Client: My target is a bacterial DUF2695 domain-containing protein, and my binder is a nanobody, numbered sequentially along its chain.

Target: MLQEWKKQQKLDFEKSLPMSREYFEGLFDYLDIKLEKGCSHNQKLTIEYLQKYELEEERILSWLRDNGGYCDCEILMNVEEKFY

Starting nanobody: EVQLVESGGGLVQAGGSLRLSCAASGFTFSGSSMTWYRQAPGKEREWVAAINRNGRIRYADSVKGRFTISRDNSKNTVYLQMNSLKPEDTAVYYCNVNAYISDDDIEFYWGQGTQVTVSS

Computed backbone of the complex, before any changes:
Amino acid sequence: MLQEWKKQQKLDFEKSLPMSREYFEGLFDYLDIKLEKGCSHNQKLTIEYLQKYELEEERILSWLRDNGGYCDCEILMNVEEKFY
Amino acid sequence: EVQLVESGGGLVQAGGSLRLSCAASGFTFSGSSMTWYRQAPGKEREWVAAINRNGRIRYADSVKGRFTISRDNSKNTVYLQMNSLKPEDTAVYYCNVNAYISDDDIEFYWGQGTQVTVSS
């Protein structure tokens, strides 16, 4: 019963993604490289990524904030771990 | 020219094992994320296992404990060791590699897939 509840939560997370997993994996790789120079404490690099691949900005940025990614570095620190 | 070639698929009895490989050519993918997906007839593609640039690994619950993902950067190859195979694992298996081409570009490479068929 507890195991089935945990499994259902994982299924709900995957279904809740505002873009496909491969685009999230690409975002994390992109931010890792770009943030070598430091973080501006905003979502600027993420916005550049979303614009480059013509992804929906408002919904995805809101989802990232709801999951602990208020800036580019928090996306790596807090959001990526939800995928691993 | 970049190519991804999956191999190692085939027909196997339930309870058996297979080892899939995804080999890259024309491109070095160290430092990139790698993901295995699968798609059964009439179903949506689902992720199976992922290994990121830092070596962190995640499995779908349906395969955890039975499948093992690994990478060998010296061979530009990612592996999926599949043990205790079930008929439900029957699918075409795809690898996906994200490659950082330049400061501004990530390329998303997909292989053509390898068929895995598990019989009772």
């Amino acid at each position: 019963m507890l195991q089935e509840w945990k499994k259902q939560q994982k299924l709900d997370f995957e279904k809740s993604l505002p873009m496909s997993r491969e685009y999230f994996e690409g975002l994390f790789d992109y931010l890792d490289i770009k943030l070598e120079k430091g973080c501006s404490h905003n979502q600027k690099l993420t916005i550049e990524y979303l614009q480059k691949y013509e992804l929906e900005e408002e919904r995805i940025l809101s989802w990232l904030r709801d999951n602990g990614g208020y800036c580019d570095c928090e996306i790596l620190m807090n959001v990526e771990e939800k995928f691993y | 020219e970049v190519q991804l070639v999956e191999s190692g698929g085939g027909l196997v009895q339930a309870g058996g094992s297979l080892r899939l490989s995804c080999a890259a050519s024309g491109f070095t993918f160290s430092g990139s994320s790698m993901t295995w997906y699968r798609q059964a007839p009439g179903k949506e593609r689902e992720w199976v296992a992922a290994i990121n640039r830092n070596g962190r690994i995640r499995y779908a619950d349906s395969v955890k404990g039975r499948f093992t993902i690994s990478r060998d950067n010296s061979k530009n190859t990612v592996y999926l060791q599949m043990n205790s195979l079930k008929p439900e694992d029957t699918a075409v298996y795809y690898c996906n590699v994200n490659a950082y081409i330049s400061d501004d570009d990530i390329e998303f490479y997909w292989g053509q897939g390898t068929q895995v068929t598990v019989s009772s």

How does it sit?

Consultant: Every structure and binding effect here is computed, not measured. The nanobody lies against a largely helical, acidic surface. Its CDR1 Ser33 hydrogen-bonds to the target's Asp29, while CDR2 rests on the target's Tyr84 and extends Arg53 to the target's Asp29, Asp32 and Glu80. CDR3 covers the target's Tyr23, Gly26, Tyr30 and Tyr53 and pairs two aspartates with target lysines. Framework residues meet the target's Lys10, Arg21 and Glu22.

Client: Take that as the parent, meaning the best design so far. Its CDR3 Asp104 forms a salt bridge with the target's Lys34 and a backbone hydrogen bond to the target's Lys52. How does Asp104 to Gln affect the favourability of binding?

Consultant: Predicted favourability goes down, and the mutant has no reliable docked structure. Glutamine lacks the negative charge, so losing the attraction to Lys34 is a likely cause.

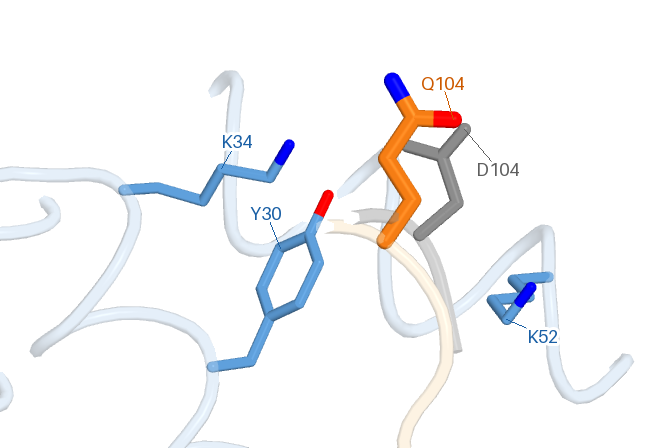
Asp104 to Gln near the target's Tyr30, Lys34 and Lys52, with the old side chain gray, the new one orange and target residues blue. These views use one predicted model apiece and draw its polar contacts as dashes; the text follows the consensus of the predictions, so the two can differ.

Client: Phe108 in CDR3 lies against the target's Tyr23, Gly26 and Tyr53. With Phe108 to Tyr, would the binder hold on more firmly?

Consultant: No, about as firmly in the model, so the parent stands. The ring keeps its packing and adds a hydrogen bond to the target's Tyr49, while the binder's Arg53 leaves the target's Phe28. The ring itself probably does the useful work.

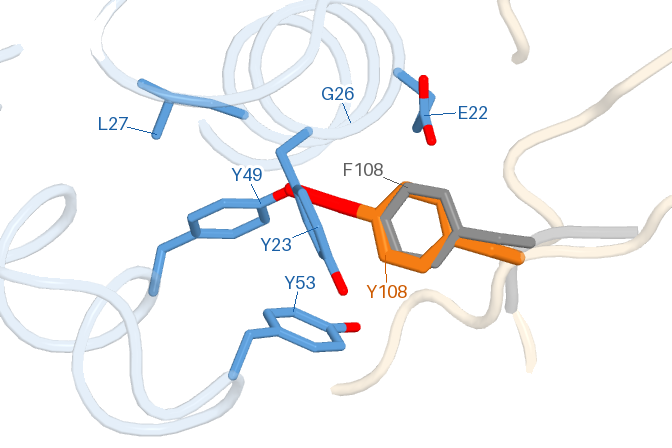
Phe108 to Tyr among the target's Tyr23, Gly26, Tyr49 and Tyr53.

Client: Ile57 in CDR2 only grazes the target's Tyr84. Does Ile57 to Leu make the binder stickier?

Consultant: No, it is predicted to be less sticky, and its placement becomes uncertain. So slight a contact doesn't explain that; isoleucine's branching may help shape the loop.

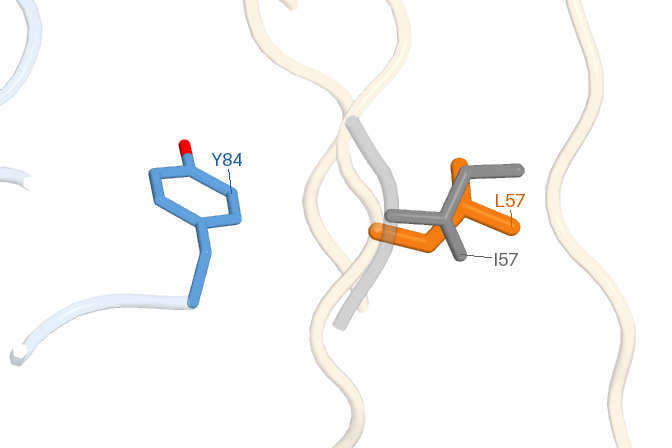
Ile57 to Leu beside the target's Tyr84.

Client: Now a combination: Ala50 to Gly and Arg56 to Leu in CDR2, with Asp105 to Ser and Ile106 to Asn in CDR3. The first two rest on the target's Tyr84. Asp105 pairs with the target's Lys52, and Ile106 touches its Asp29, Tyr30 and Tyr53. Keep or drop?

Consultant: Either way; predicted binding hardly shifts, so the parent stays. Leu56 still meets Tyr84, but Gly50 and Ser105 scarcely reach their partners. Asn106 retains Tyr30, and its backbone bonds to Lys52 and Tyr53. Gains and losses may cancel.

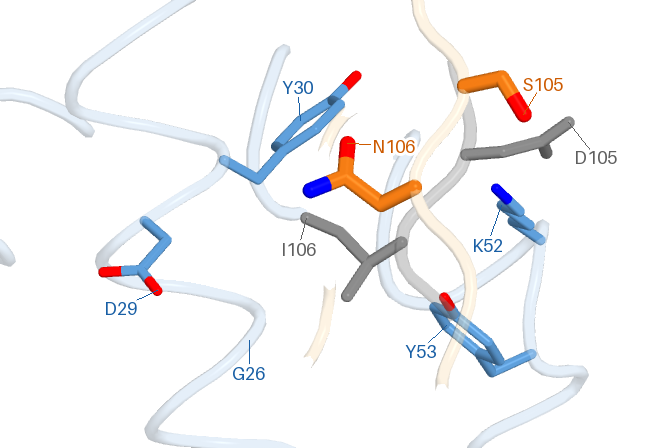
Ile106 to Asn and Asp105 to Ser near the target's Asp29, Tyr30, Lys52 and Tyr53.

Client: Asn98 in CDR3 just brushes the target's Glu22, Glu25, Gly26 and Asp29. Gain, loss or no change from Asn98 to Arg?

Consultant: A predicted gain, and this mutant becomes the parent. Arg98 lies along Glu25 and forms salt bridges with both Glu25 and Asp29. The binder's Thr35 and Tyr37 also bond to Glu25, though a few other contacts lapse. A long, positive side chain seems to suit an acidic patch that asparagine hardly reaches.

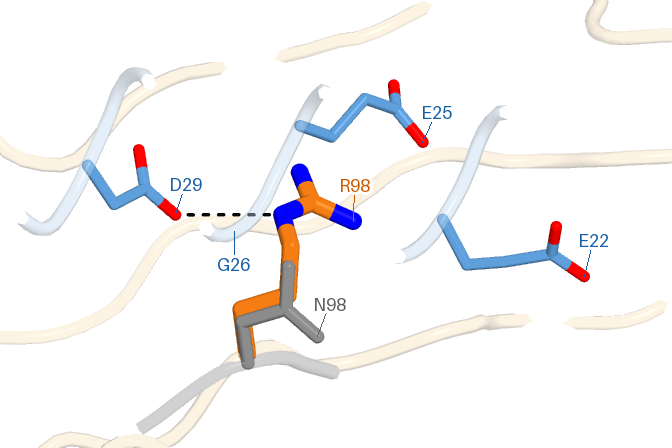
Asn98 to Arg facing the target's Glu22, Glu25, Gly26 and Asp29.

Client: Ser33 in CDR1 hydrogen-bonds to the target's Asp29. Is Ser33 to Asn deleterious?

Consultant: Yes, severely so in the prediction. Asn33 keeps the bond and presses against Asp29, but the binder's Thr35 and Arg45 lose the target's Glu25 and Glu22, respectively. I infer a tight spot where extra bulk disturbs the surrounding fit.

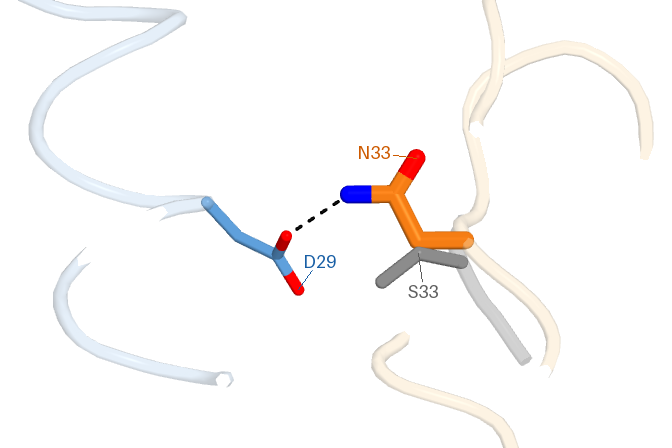
Ser33 to Asn beside the target's Asp29.

Client: Arg98 bridges the target's Glu25 and Asp29. What does Arg98 to Lys do to the favourability of binding?

Consultant: It goes down in the model, so arginine stays. Lysine holds Glu25 but misses Asp29. Charge alone appears insufficient: arginine's broad guanidinium group can span two carboxylates more readily than lysine's single amine.

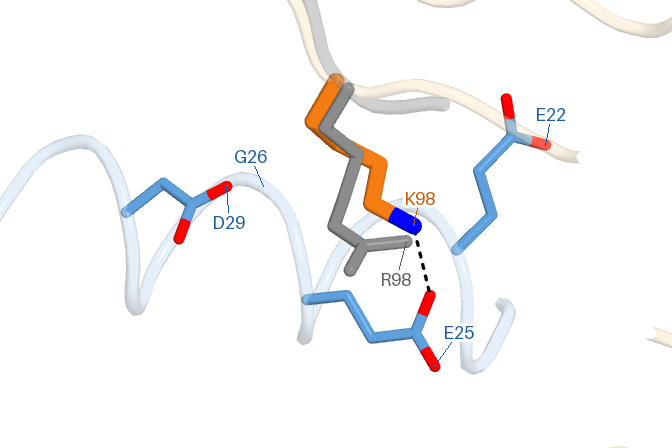
Arg98 to Lys facing the target's Glu25 and Asp29.

Client: Consider Ser33 to Thr, Asn54 to Arg, Arg98 to His and Tyr100 to Thr together. On the target, Ser33 bonds to Asp29, CDR2's Asn54 bonds to Asp32, Arg98 bridges Glu25 and Asp29, and CDR3's Tyr100 rests on Ile33. Would that grip more firmly?

Consultant: No, far less firmly by prediction, with no trustworthy binding arrangement. Enlarging residue 33 and removing Arg98 are both suspects, but this mutant can't separate the swaps.

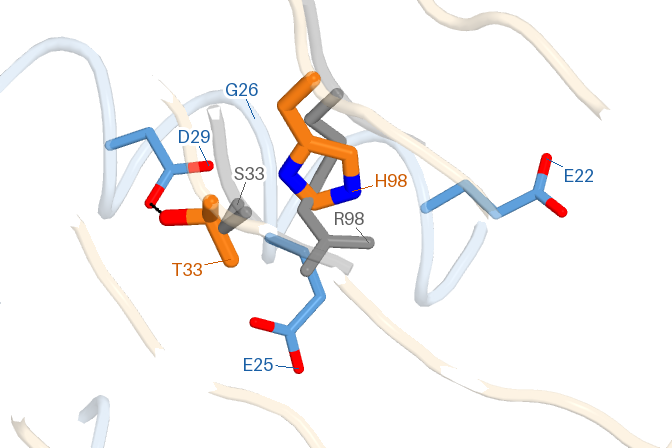
Arg98 to His and Ser33 to Thr near the target's Glu25 and Asp29.

Client: Asp105 in CDR3 makes a salt bridge with the target's Lys52. Is the binder stickier with Asp105 to Tyr?

Consultant: Yes, it is modelled as stickier, and becomes the new parent. Tyr105 packs against the target's Lys52 and Tyr53 and hydrogen-bonds to the Lys52 backbone. At the target's Glu22, the binder's Asn96 and Trp110 gain hydrogen bonds as Arg45 lets go. Covering surface with a ring plausibly offers more than a charge pair that competes with water.

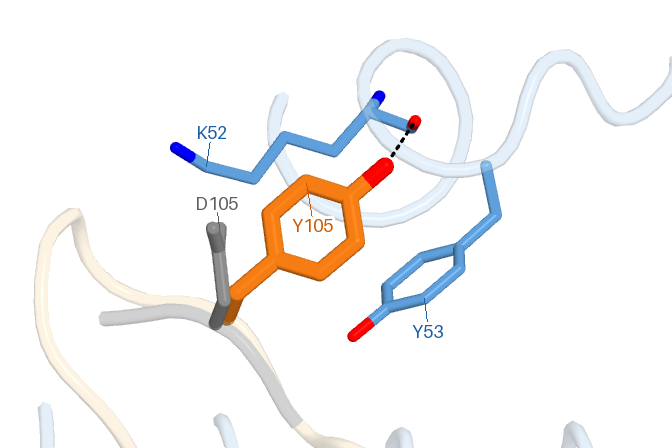
Asp105 to Tyr against the target's Lys52 and Tyr53.

Client: Thr35 in CDR1 hydrogen-bonds to the target's Glu25. Would you keep Thr35 to Tyr or drop it?

Consultant: Drop it; predicted binding suffers badly, and no dependable complex emerges. There is probably too little room for a large side chain here.

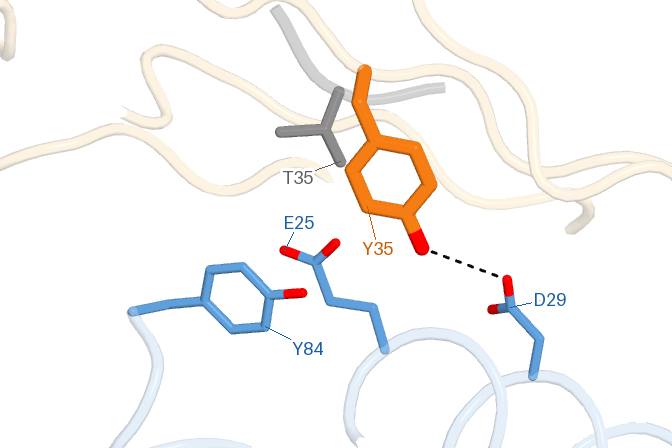
Thr35 to Tyr near the target's Glu25, Asp29 and Tyr84.

Client: Tyr100 in CDR3 leans on the target's Ile33. Gain, loss or no change from Tyr100 to Thr alone?

Consultant: No real change is predicted, so the parent remains. Threonine still meets Ile33, though the binder's Arg53 loses a salt bridge with the target's Glu36. This contact apparently needs no aromatic ring.

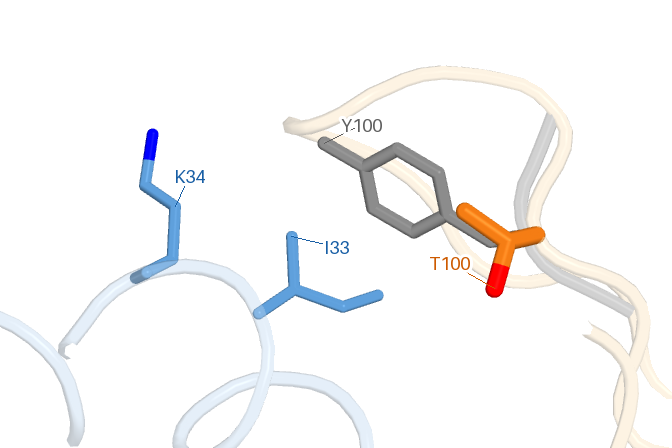
Tyr100 to Thr near the target's Ile33 and Lys34.

Client: Asn96 in CDR3 hydrogen-bonds to the target's Glu22. Is Asn96 to His deleterious?

Consultant: No, it is computed to be neutral and isn't adopted. Histidine keeps the bond and adds packing on Glu22, but the binder's Trp110 stops packing there and Tyr105 loses its packing on the target's Lys52. It looks like an even trade.

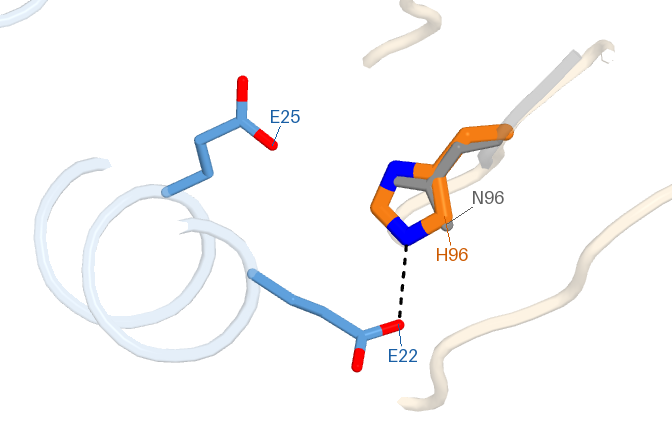
Asn96 to His near the target's Glu22 and Glu25.

Client: Take Arg58 to Lys, Arg98 to Asn, Tyr100 to Val and Asp104 to Asn. On the target, CDR2's Arg58 rests on Tyr84, Arg98 bridges Glu25 and Asp29, Tyr100 meets Ile33, and Asp104 pairs with Lys34. How does favourability respond?

Consultant: The prediction has it going down. Val100 keeps Ile33, and Lys58 keeps Tyr84 but sits near the target's like-charged Arg21. Asn98 and Asn104 offer hydrogen bonds in place of salt bridges. Those lost charge pairs are a plausible cause, though no swap is isolated.

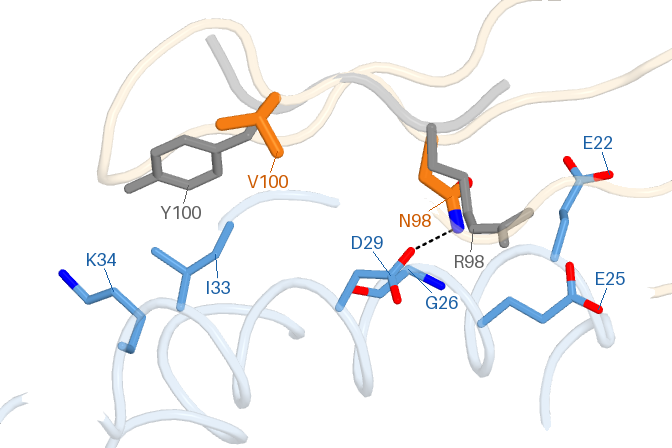
Arg98 to Asn and Tyr100 to Val near the target's Glu25, Asp29 and Ile33.

Client: What about Thr35 to Leu, Arg98 to Tyr, Tyr105 to Pro and Phe108 to His? On the target, Thr35 and Arg98 hold Glu25, Arg98 also holds Asp29, Tyr105 covers Lys52 and Tyr53, and Phe108 covers Glu22, Tyr23, Gly26 and Tyr53. Would the hold be firmer?

Consultant: No, the expected hold is much weaker, and the model can't place the binder with confidence. Acid-binding groups and aromatic packing change at once, so the blame can't be divided.

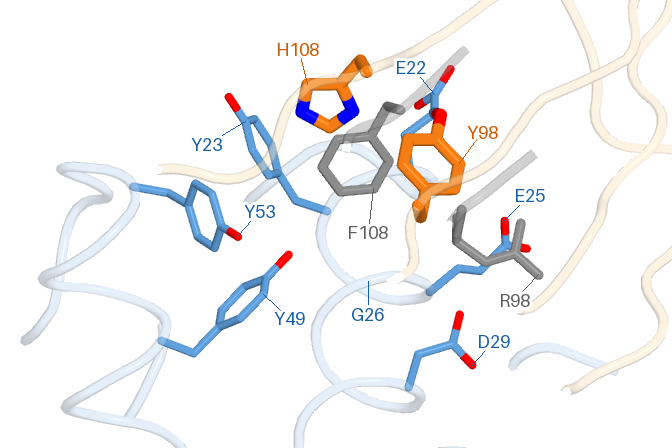
Phe108 to His and Arg98 to Tyr near the target's Tyr23, Glu25, Asp29 and Tyr53.

Client: Arg53 in CDR2 forms salt bridges with the target's Asp32 and Glu36 and touches its Ile33. Does Arg53 to Lys make it stickier?

Consultant: No, less sticky in the model. Lysine keeps Asp32 and Ile33 but misses Glu36. That bridge also vanishes harmlessly with Tyr100 to Thr, so it can't be the whole explanation; arginine's broader tip may simply fit these acids better.

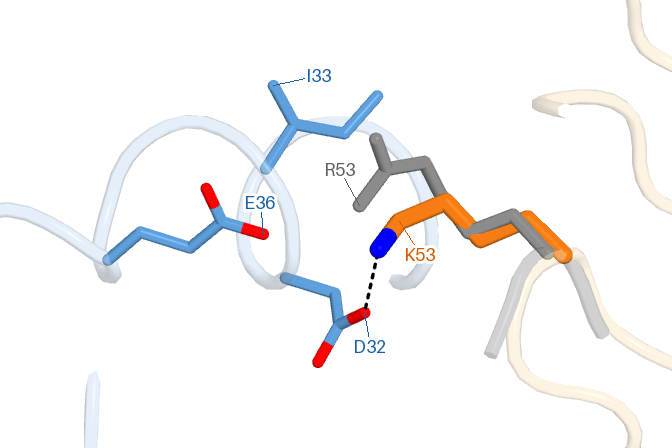
Arg53 to Lys facing the target's Asp32, Ile33 and Glu36.

Client: Ala50 in CDR2 now scarcely reaches the target's Tyr84. Keep or drop Ala50 to Val?

Consultant: Either way; computed binding is about level, and the parent is retained. Valine does pack against Tyr84, but the binder's Asn54 loses its bond to the target's Asp32, and Tyr105 its packing on the target's Lys52. These may offset the added hydrophobic contact.

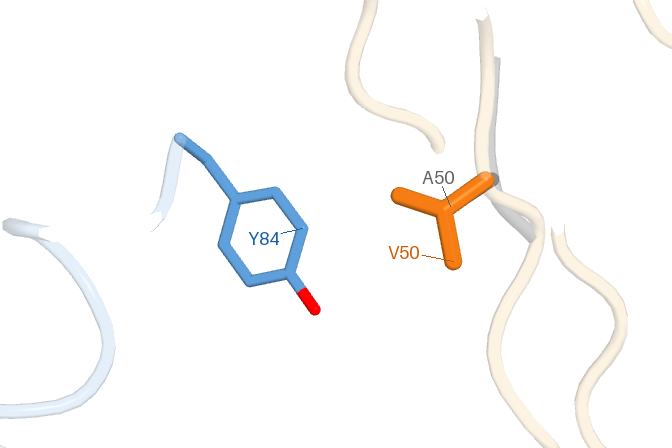
Ala50 to Val beside the target's Tyr84.

Client: Back to Ser33 and its hydrogen bond to the target's Asp29. Gain, loss or no change from Ser33 to Lys?

Consultant: A large predicted loss, with no convincing docked structure. A positive charge beside an aspartate sounds attractive, but lysine, like asparagine, is probably too big for the space.

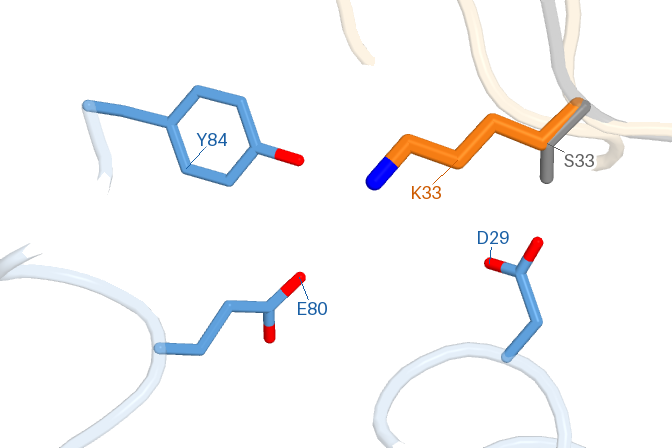
Ser33 to Lys, laid onto the parent's pose, near the target's Asp29, Glu80 and Tyr84.

Client: Consider Ala50 to Val, Arg56 to Asn, Asn96 to His and Tyr100 to Thr together. Ala50 grazes the target's Tyr84, Arg56 now has no stable partner, Asn96 bonds to the target's Glu22, and Tyr100 rests on its Ile33. Is that deleterious?

Consultant: No, it is predicted to be advantageous, and all four carry forward. Val50 packs against Tyr84, His96 both bonds to and packs against Glu22, Thr100 only skims Ile33, and Asn56 has no lasting contact. The binder's Thr35 loses its bond to the target's Glu25. Three swaps are neutral individually and Arg56 to Asn is never tried alone, so neither the contacts nor any single swap accounts for the gain.

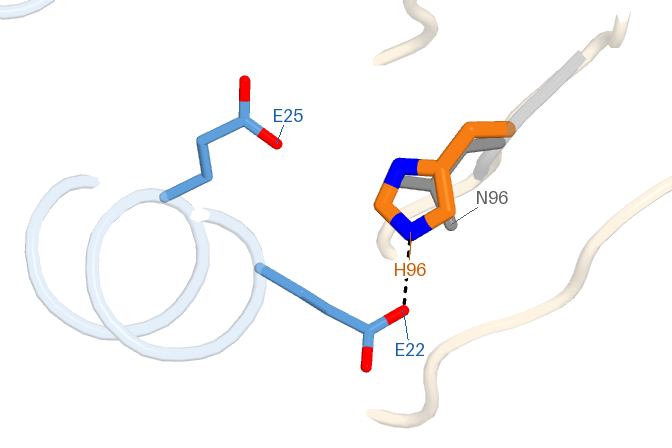
Asn96 to His near the target's Glu22 and Glu25.

Client: Which design is best overall?

Consultant: That one. It combines those four swaps with Asn98 to Arg and Asp105 to Tyr. Its predicted binding is far better than the start's, and its interface is modelled with confidence.

Final nanobody: EVQLVESGGGLVQAGGSLRLSCAASGFTFSGSSMTWYRQAPGKEREWVAVINRNGNIRYADSVKGRFTISRDNSKNTVYLQMNSLKPEDTAVYYCHVRATISDDYIEFYWGQGTQVTVSS

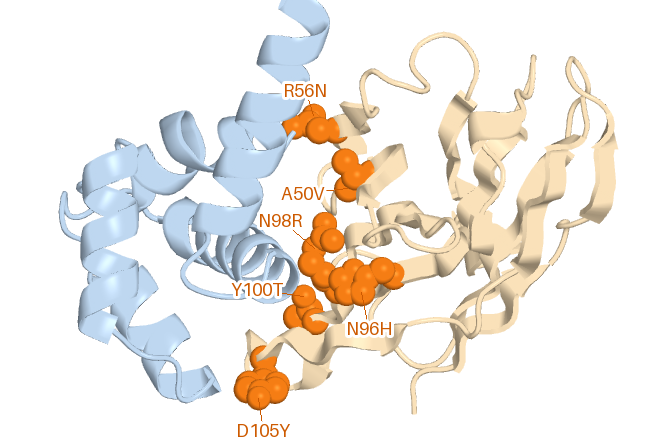
The final complex, with the target pale blue, the binder pale orange and side chains that differ from the start as orange spheres.

Client: So what does this target want from a binder?

Consultant: The predictions favor arginines facing its acidic helix: binder position 98 spanning the target's Glu25 and Asp29, and position 53 at its Asp32. They favor aspartate at 104 opposite the target's Lys34, tyrosine at 105 against its Tyr53, and an aromatic ring at 108 over its Tyr23 and Gly26. The binder's Trp47, Val50 and Arg58 cover the target's Tyr84, while His96 and Trp110 bond to its Glu22. Binder positions 50, 96 and 100 tolerate some variation.

They also favor keeping Ile57 and the small hydroxyl side chains of Ser33 and Thr35. Avoid bulk at 33 and 35, lysine in place of arginine at 53 or 98, and removing the charge at 104.